The target was RNA 2',3'-cyclic phosphodiesterase from Propionibacteriaceae.

Target sequence: MGARMFTAVLPPADVVSELDALLEPRRDADPGLRWSRPEGWHVTTSFMSDVPSRAVDALVEYLGEVAAKAAPFPIRLEGGVAFPDAAQAKVLGLGISDGNGELARLSAGARSAASRAGAAADGARFVGHLTLARSRKGVQATRWIGVLDSFSGWSWQAAELCLVESLRMGRHYEVIERFSLGS

Starting binder: MTKEELYKLAKFVFKQFKEAEESEGALSDEEYEALKRLVRFAKEEAEANGEKELYELFKQMLKRLN

Predicted complex (target, then binder):
């Protein structure tokens, strides 16, 4: 079995702190949701469910090439999203209101890099978001969408693409490499 | 346990493990620990039945859960 890895843009510490402070008093309101840890929050650009150890060096090299060809870009986190829909949400999160074009280009580049390395990315179409909570059976999320829509949102300059290993079936993450955009 | 019962258990364990992987962190702490106990039980039963391939597979599953 190979490693589970993903590529992502990570929010800066001040965004994480502010968002955590807003969510902290509300987390226990719905026991059907399992909340992601704030230190693990990310905007995924690609996911690889089975990276053989022999592929890792090439993957790192090719992702570095992807990042070097991109430029830093403004990204804005704003608005509640639920997948597959609000009535039976398995994923609750925040959407991306600015930077989706750049994120989509990073996603396409990362998928190509993964394929070249022999570690093909798993594959739903790119939909930019930051996952806050998950539910196996789904929850009615309409009230949560309202709460998340009330948050003012956060903007920052995305300056890195990160390669992250997902451990303990997504319960722990380790950053393998950080790639500066445009370097 | 019989060899037939062990194979039914193994199929159930593989299903639970695959569903947990696909859930990507949605398991509660209790569900996660229950999965670890289930895989450990299956590993011990495979060993008691001399099923070396199942034993090694369950051992790898436990490693991934830790």
């Amino acid at each position: 079995m190979g490693a589970r890895m993903f590529t992502a843009v990570l929010p800066p510490a001040d965004v994480v702190s502010e968002l955590d402070a807003l969510l902290e008093p509300r987390r226990d309101a719905d026991p059907g949701l399992r909340w992601s840890r704030p230190e693990g929050w990310h905007v995924t650009t690609s996911f690889m469910s089975d990276v053989p150890s022999r592929a890792v060096d090439a993957l790192v090299e090719y992702l570095g090439e992807v990042a070097a060809k991109a430029a830093p870009f403004p990204i804005r986190l704003e608005g509640g999203v639920a997948f597959p829909d609000a009535a039976q949400a398995k994923v609750l999160g925040l959407g991306i209101s600015d930077g989706n074009g750049e994120l989509a280009r990073l996603s396409a580049g990362a998928r190509s890099a993964a394929s070249r390395a022999g570690a093909a990315a798993d594959g739903a179409r790119f939909v930019g978001h930051l996952t806050l909570a998950r539910s196996r059976k789904g929850v009615q999320a309409t009230r949560w969408i309202g709460v998340l829509d009330s948050f003012s949102g956060w903007s920052w300059q995305a300056a890195e693409l990160c390669l992250v290993e997902s451990l303990r079936m997504g319960r722990h993450y380790e950053v393998i490499e950080r790639f500066s955009l445009g370097s | 346990m019989t060899k037939e019962e062990l194979y039914k258990l193994a199929k159930f364990v593989f299903k639970q493990f695959k569903e947990a992987e696909e859930s990507e962190g949605a398991l509660s702490d209790e569900e996660y620990e229950a999965l670890k106990r289930l895989v450990r039980f299956a590993k011990e039963e495979a060993e008691a039945n001399g099923e070396k391939e199942l034993y090694e597979l369950f051992k790898q599953m436990l490693k991934r859960l830790n």

All structures and binding effects below came from computation, not from measurement.

## Mutant 1

Y32I and L35I, both in the binder's second helix, were predicted to be harmless. Y32 had lain against target R168, M169 and R171; the smaller I32 kept only the arginines, and I35 lost leucine's contact with M169. New salt bridges from binder D29 and E33 to target R168 may have compensated. The starting design remained the parent.

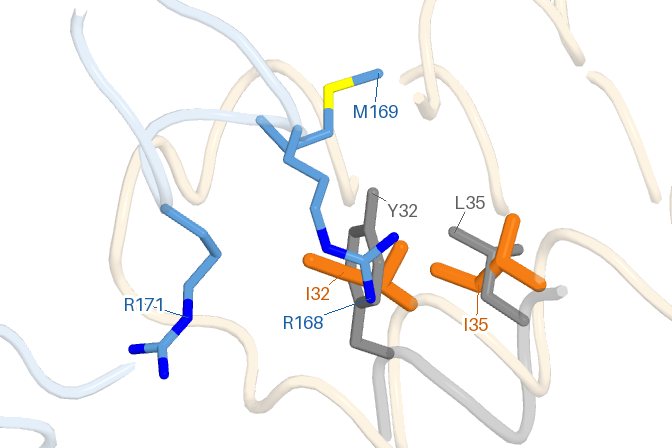
Y32I and L35I beside target R168, M169 and R171, with old side chains gray, new ones orange and target residues blue. Throughout, dashed lines are the polar contacts of just the one model drawn; the description keeps to bonds found in a majority of the models.

## Mutant 2

F17Y, E24F and A48K together made no appreciable predicted difference. In the first helix, Y17 kept an aromatic ring against target M169. In the loop after it, F24 preserved glutamate's packing and backbone hydrogen bond with target R134 and also reached target F47. Position 48 made no lasting target contact either way, and binder L35 slipped off M169. The swaps were dropped.

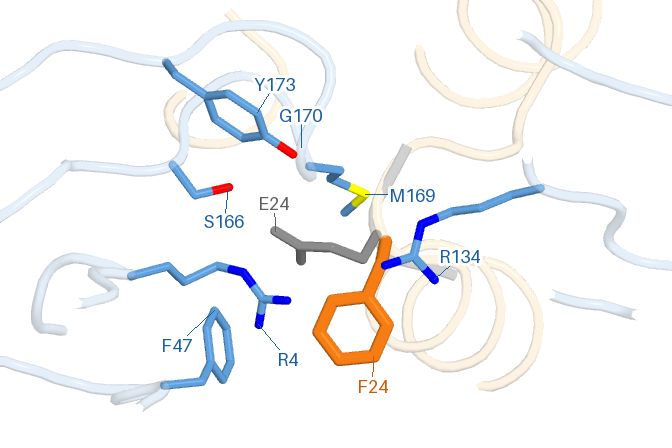
E24F with target R4, F47, R134 and M169 among the surrounding residues.

## Mutant 3

L65A, near the end of the third helix, was predicted to be helpful. Alanine still touched target M169, and its smaller size may have let the binder settle closer. Binder N66 gained a backbone hydrogen bond with target R168, binder R64 bonded to the backbone of target S49, and binder E24 reached target G170. This mutant became the parent.

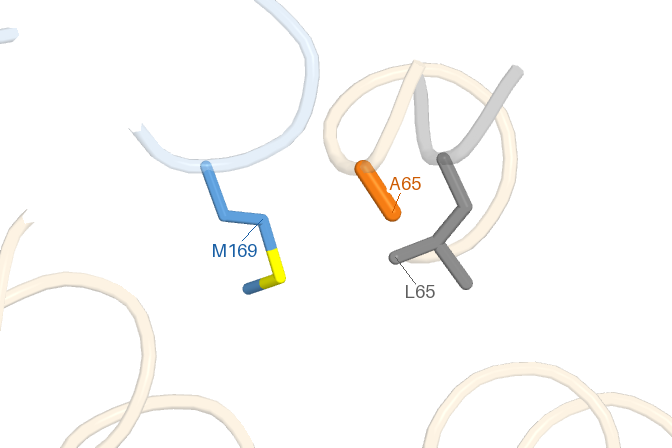
L65A next to target M169.

## Mutant 4

The prediction for Q16R, E21V and E24K was harmful. In the parent, binder Q16 had hydrogen-bonded to target R136, while E21 and E24 both formed salt bridges with target R4. The mutant could not be placed reliably on the target. Removing acids and adding bases opposite these arginines probably turned attraction into repulsion, though no swap could be singled out. The parent stayed.

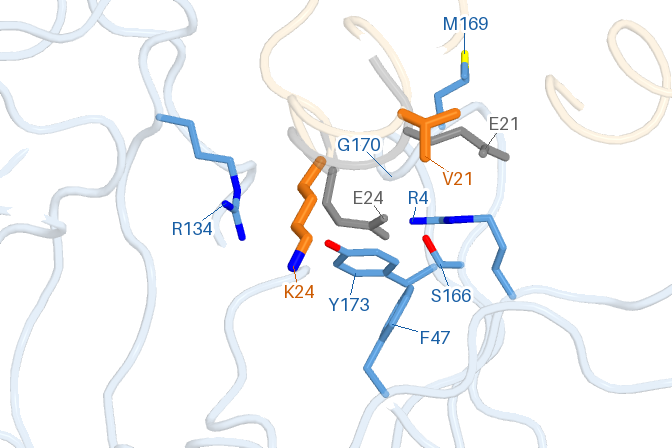
E24K and E21V near target R4, F47, R134 and M169.

## Mutant 5

G25Y with R64E was predicted to be very harmful and was discarded. Binder G25, in the loop, had made a backbone-to-backbone hydrogen bond with target M169, and binder R64 had contacted target M1 and S49. No trustworthy complex emerged. Glycine permits tight approaches and unusual backbone angles, so tyrosine may not have fitted, but losing R64 could also have mattered.

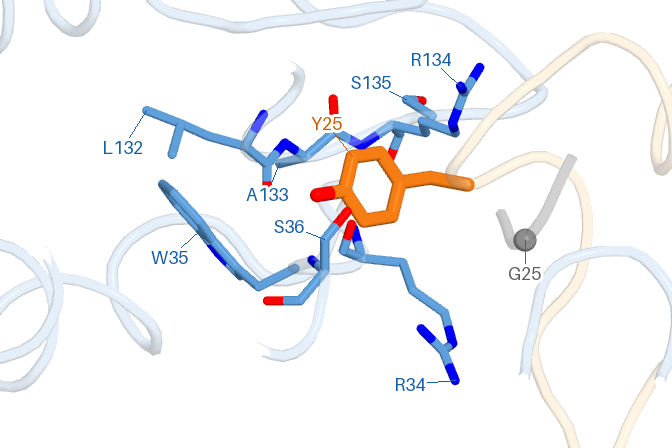
G25Y, laid onto the parent's pose, near target R34, W35, S36, R134 and S135.

## Mutant 6

Combining E24R, A26V and L35M was harmful in the prediction. Binder R24 still lay against target F47 and R134, but gave up the salt bridge to target R4 and brought positive charge close to R134. V26 touched target R34 instead of R134 and R136, and binder M35 only grazed target M169. Repulsion and a displaced loop were both plausible causes. The parent was retained.

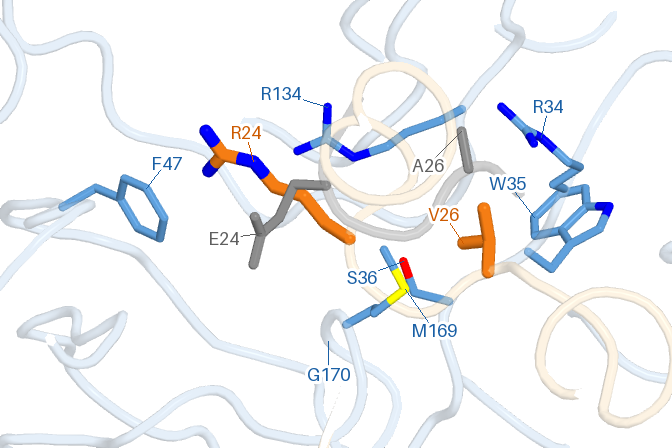
E24R and A26V near target R34, F47, R134 and M169.

## Mutant 7

On its own, F17L was predicted to be harmful. Binder F17 had rested against target M169, and with leucine the binding geometry became uncertain. Since tyrosine had been tolerated in mutant 2, the position seemed to need an aromatic ring, a good partner for methionine's sulfur, rather than just a hydrophobic group. F17 was kept.

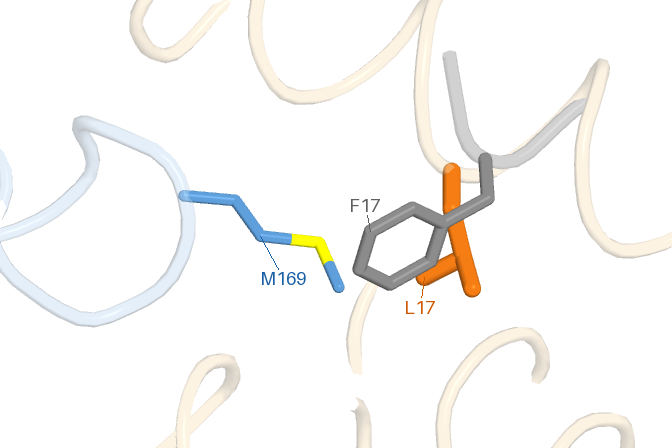
F17L beside target M169.

## Mutant 8

E24Y and N66I were predicted to be strongly harmful. Binder E24 had engaged target R4, F47, R134, S166 and G170, and the terminal N66 had shared a backbone hydrogen bond with target R168. The mutant had no dependable placement. Phenylalanine had been tolerated at 24 in an earlier parent, so bulk alone was a poor explanation, and the cause remained unclear. Neither swap was kept.

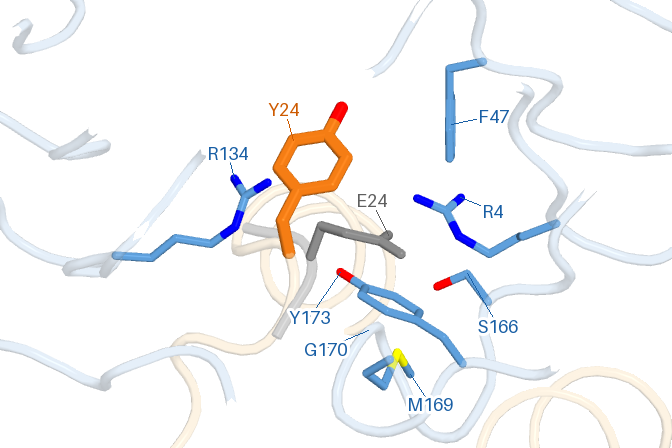
E24Y near target R4, F47, R134, S166 and G170.

## Mutant 9

F14Y, in the first helix, came out as harmless in the prediction. Binder F14 had no stable target contact, and tyrosine only brushed target M1. The contacts gained with L65A disappeared at no evident cost, suggesting that they did not fully explain that earlier benefit. The parent was unchanged.

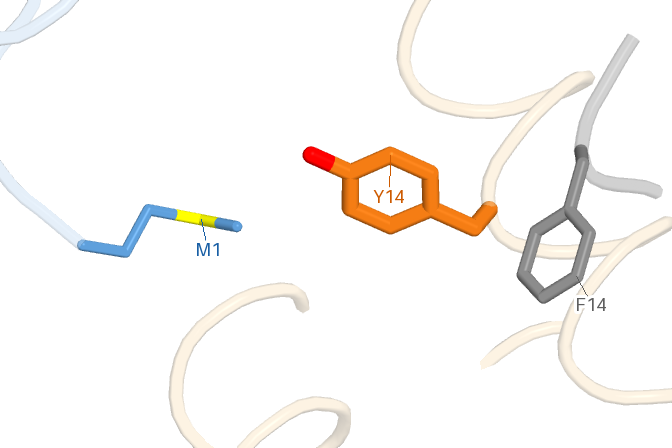
F14Y near target M1.

## Mutant 10

Together, A26L, Y32I and K63R were predicted to be very helpful. Binder A26 had touched target R134 and R136; L26 spread across R34, R134, S135 and R136 and made a backbone hydrogen bond to R136. Leucine probably suited the nonpolar stems of those arginines. Binder R63 formed a salt bridge with target E165, where lysine had made no steady contact.

Binder I32 packed against target R168 and M169 but left R171. As in mutant 1, binder D29 and E33 gained salt bridges to R168, perhaps because removing tyrosine made room. Credit could not be divided among the swaps, and all three entered the new parent.

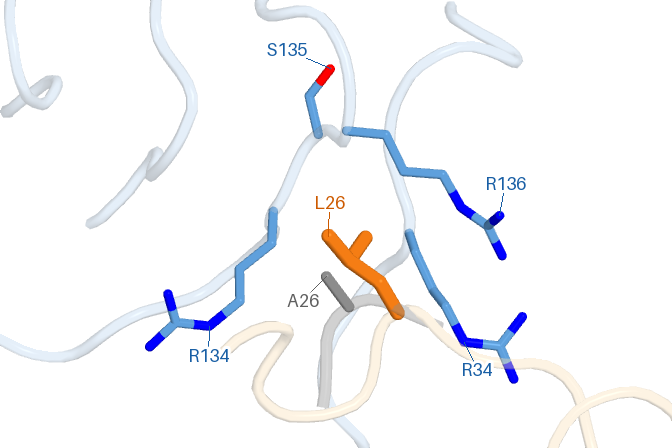
A26L among target R34, R134, S135 and R136.

## Mutant 11

The single swap L26F was predicted to be harmful. Binder F26 still touched target R34 and R136, but lost R134, S135 and the backbone bond to R136. Binder E24 also lost its backbone bond to R134, and binder E31 its salt bridge to R136. The larger, rigid ring apparently disturbed the loop's fit, and leucine stayed.

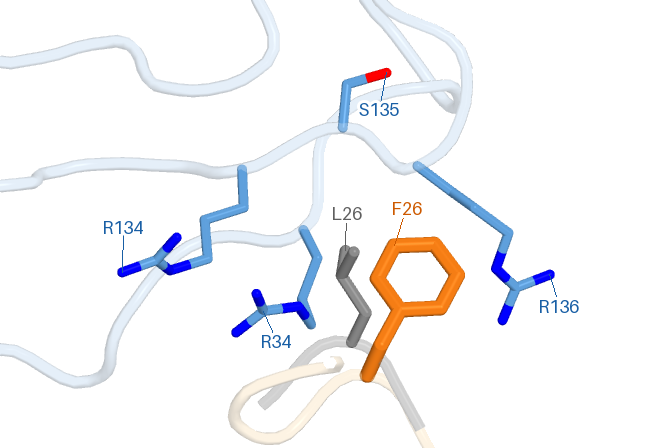
L26F among target R34, R134, S135 and R136.

## Mutant 12

E33D plus L57I was predicted to be harmless. The shorter acid at binder position 33 maintained the salt bridge with target R168, so either length seemed adequate. In the third helix, I57 made less contact with target M1 than leucine had, while binder A65 gained a backbone bond to R168. The parent stood.

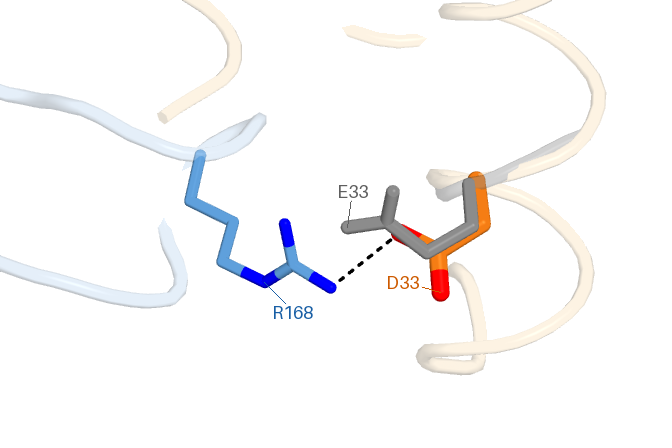
E33D beside target R168.

## Mutant 13

Predicted binding hardly moved with F14E, D29N and L57N. Binder D29's salt bridges to target R168 and R171 gave way to a hydrogen bond from N29 to R168, and binder A65 again bonded to R168. E14 lost a faint contact with target M1, which N57 only skimmed. The charge at 29 and these M1 contacts thus appeared dispensable. No swap was carried forward.

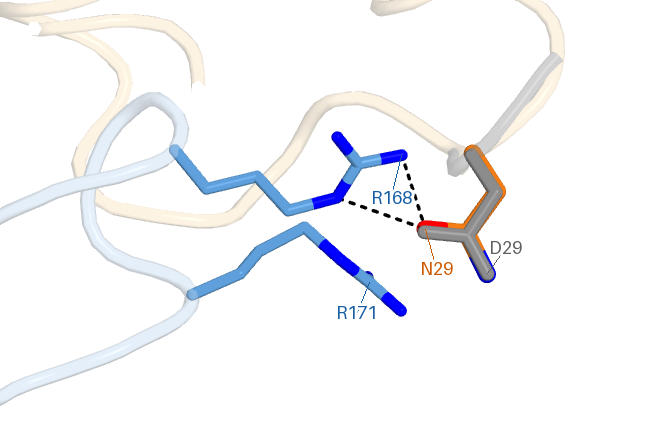
D29N near target R168 and R171.

## Mutant 14

L26Q, L27E and Q60I proved severely harmful in the prediction. Binder L26 had covered target R34 and R134 through R136, L27 had made a backbone bond to target R171, and Q60 had touched target M1. No convincing bound arrangement was found. Making both loop leucines polar may have cost more packing than a new acid could repay, although Q60I could have contributed. The parent was kept.

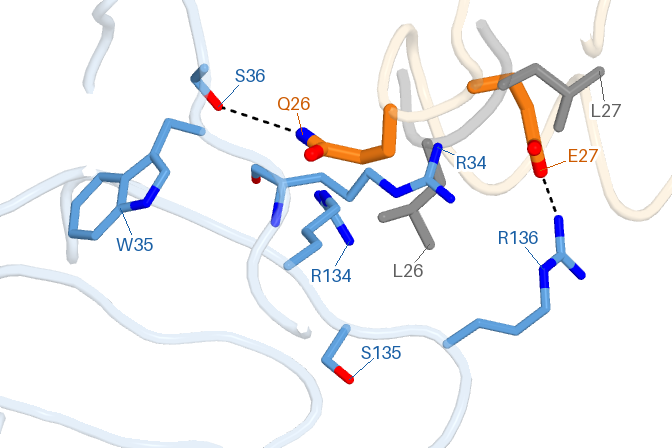
L26Q and L27E near target R34, R134, S135 and R136.

## Mutant 15

E24D with Q60E was predicted to be helpful. Binder D24 kept its packing and backbone bond with target R134, and its salt bridge moved there from target R4, perhaps a better match for the shorter acid. Binder L27 gained contact with target M169, and binder R64 no longer sat near the like-charged R4, though binder E21 lost its R4 salt bridge. E60 left target M1 and approached the acidic target E165, which offered no obvious benefit. The swaps were not separated, and both were kept.

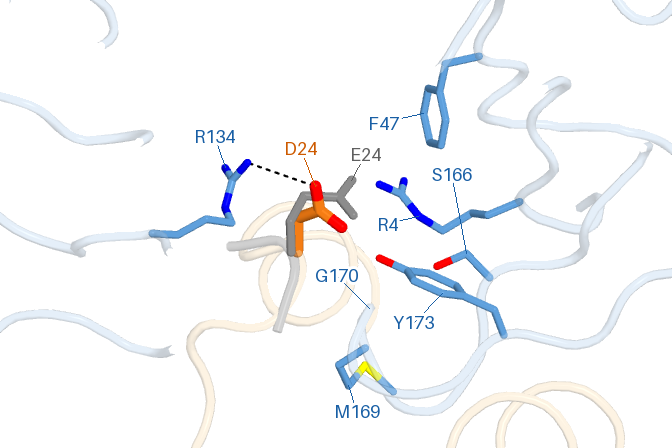
E24D near target R4, F47, R134 and M169.

## Final design

The best design overall was mutant 15, carrying E24D, A26L, Y32I, Q60E, K63R and L65A. It was predicted to bind far better than the start, with a confidently modelled interface.

Final binder: MTKEELYKLAKFVFKQFKEAEESDGLLSDEEIEALKRLVRFAKEEAEANGEKELYELFKEMLRRAN

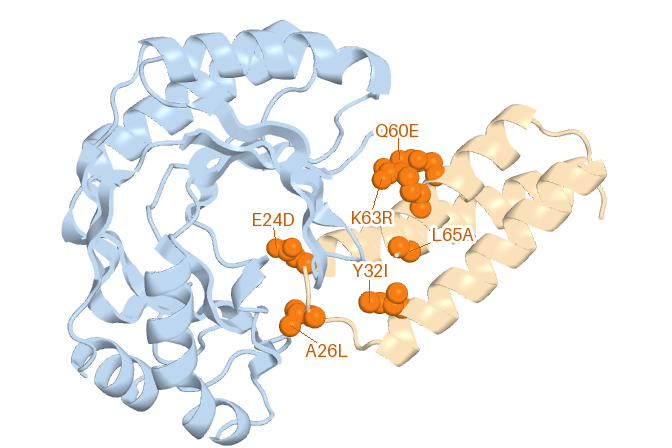
The final complex, with the target pale blue, the binder pale orange and side chains that differ from the start as orange spheres.

## What the target wants

The predictions favored a nonpolar cradle for target M169, formed by binder F17, A20, L27, I32 and L35, with an aromatic ring at 17. Nearby, alanine did better than leucine at binder position 65. The binder loop did best with a short acid at 24 facing target R134, glycine at 25 bonded to M169's backbone, and leucine at 26 against target R134 through R136.

Around this center, the favored design matched charges: binder D29, E31 and E33 met target R136, R168 and R171, while binder R63 met target E165. Binder positions 14, 29, 33 and 57 tolerated the changes tried.

The clearest swaps to avoid were leucine at binder position 17 and phenylalanine at 26. On weaker evidence from combined swaps, the predictions also disfavored positive charge at 24, bulk at 25 and polar replacements for the loop leucines.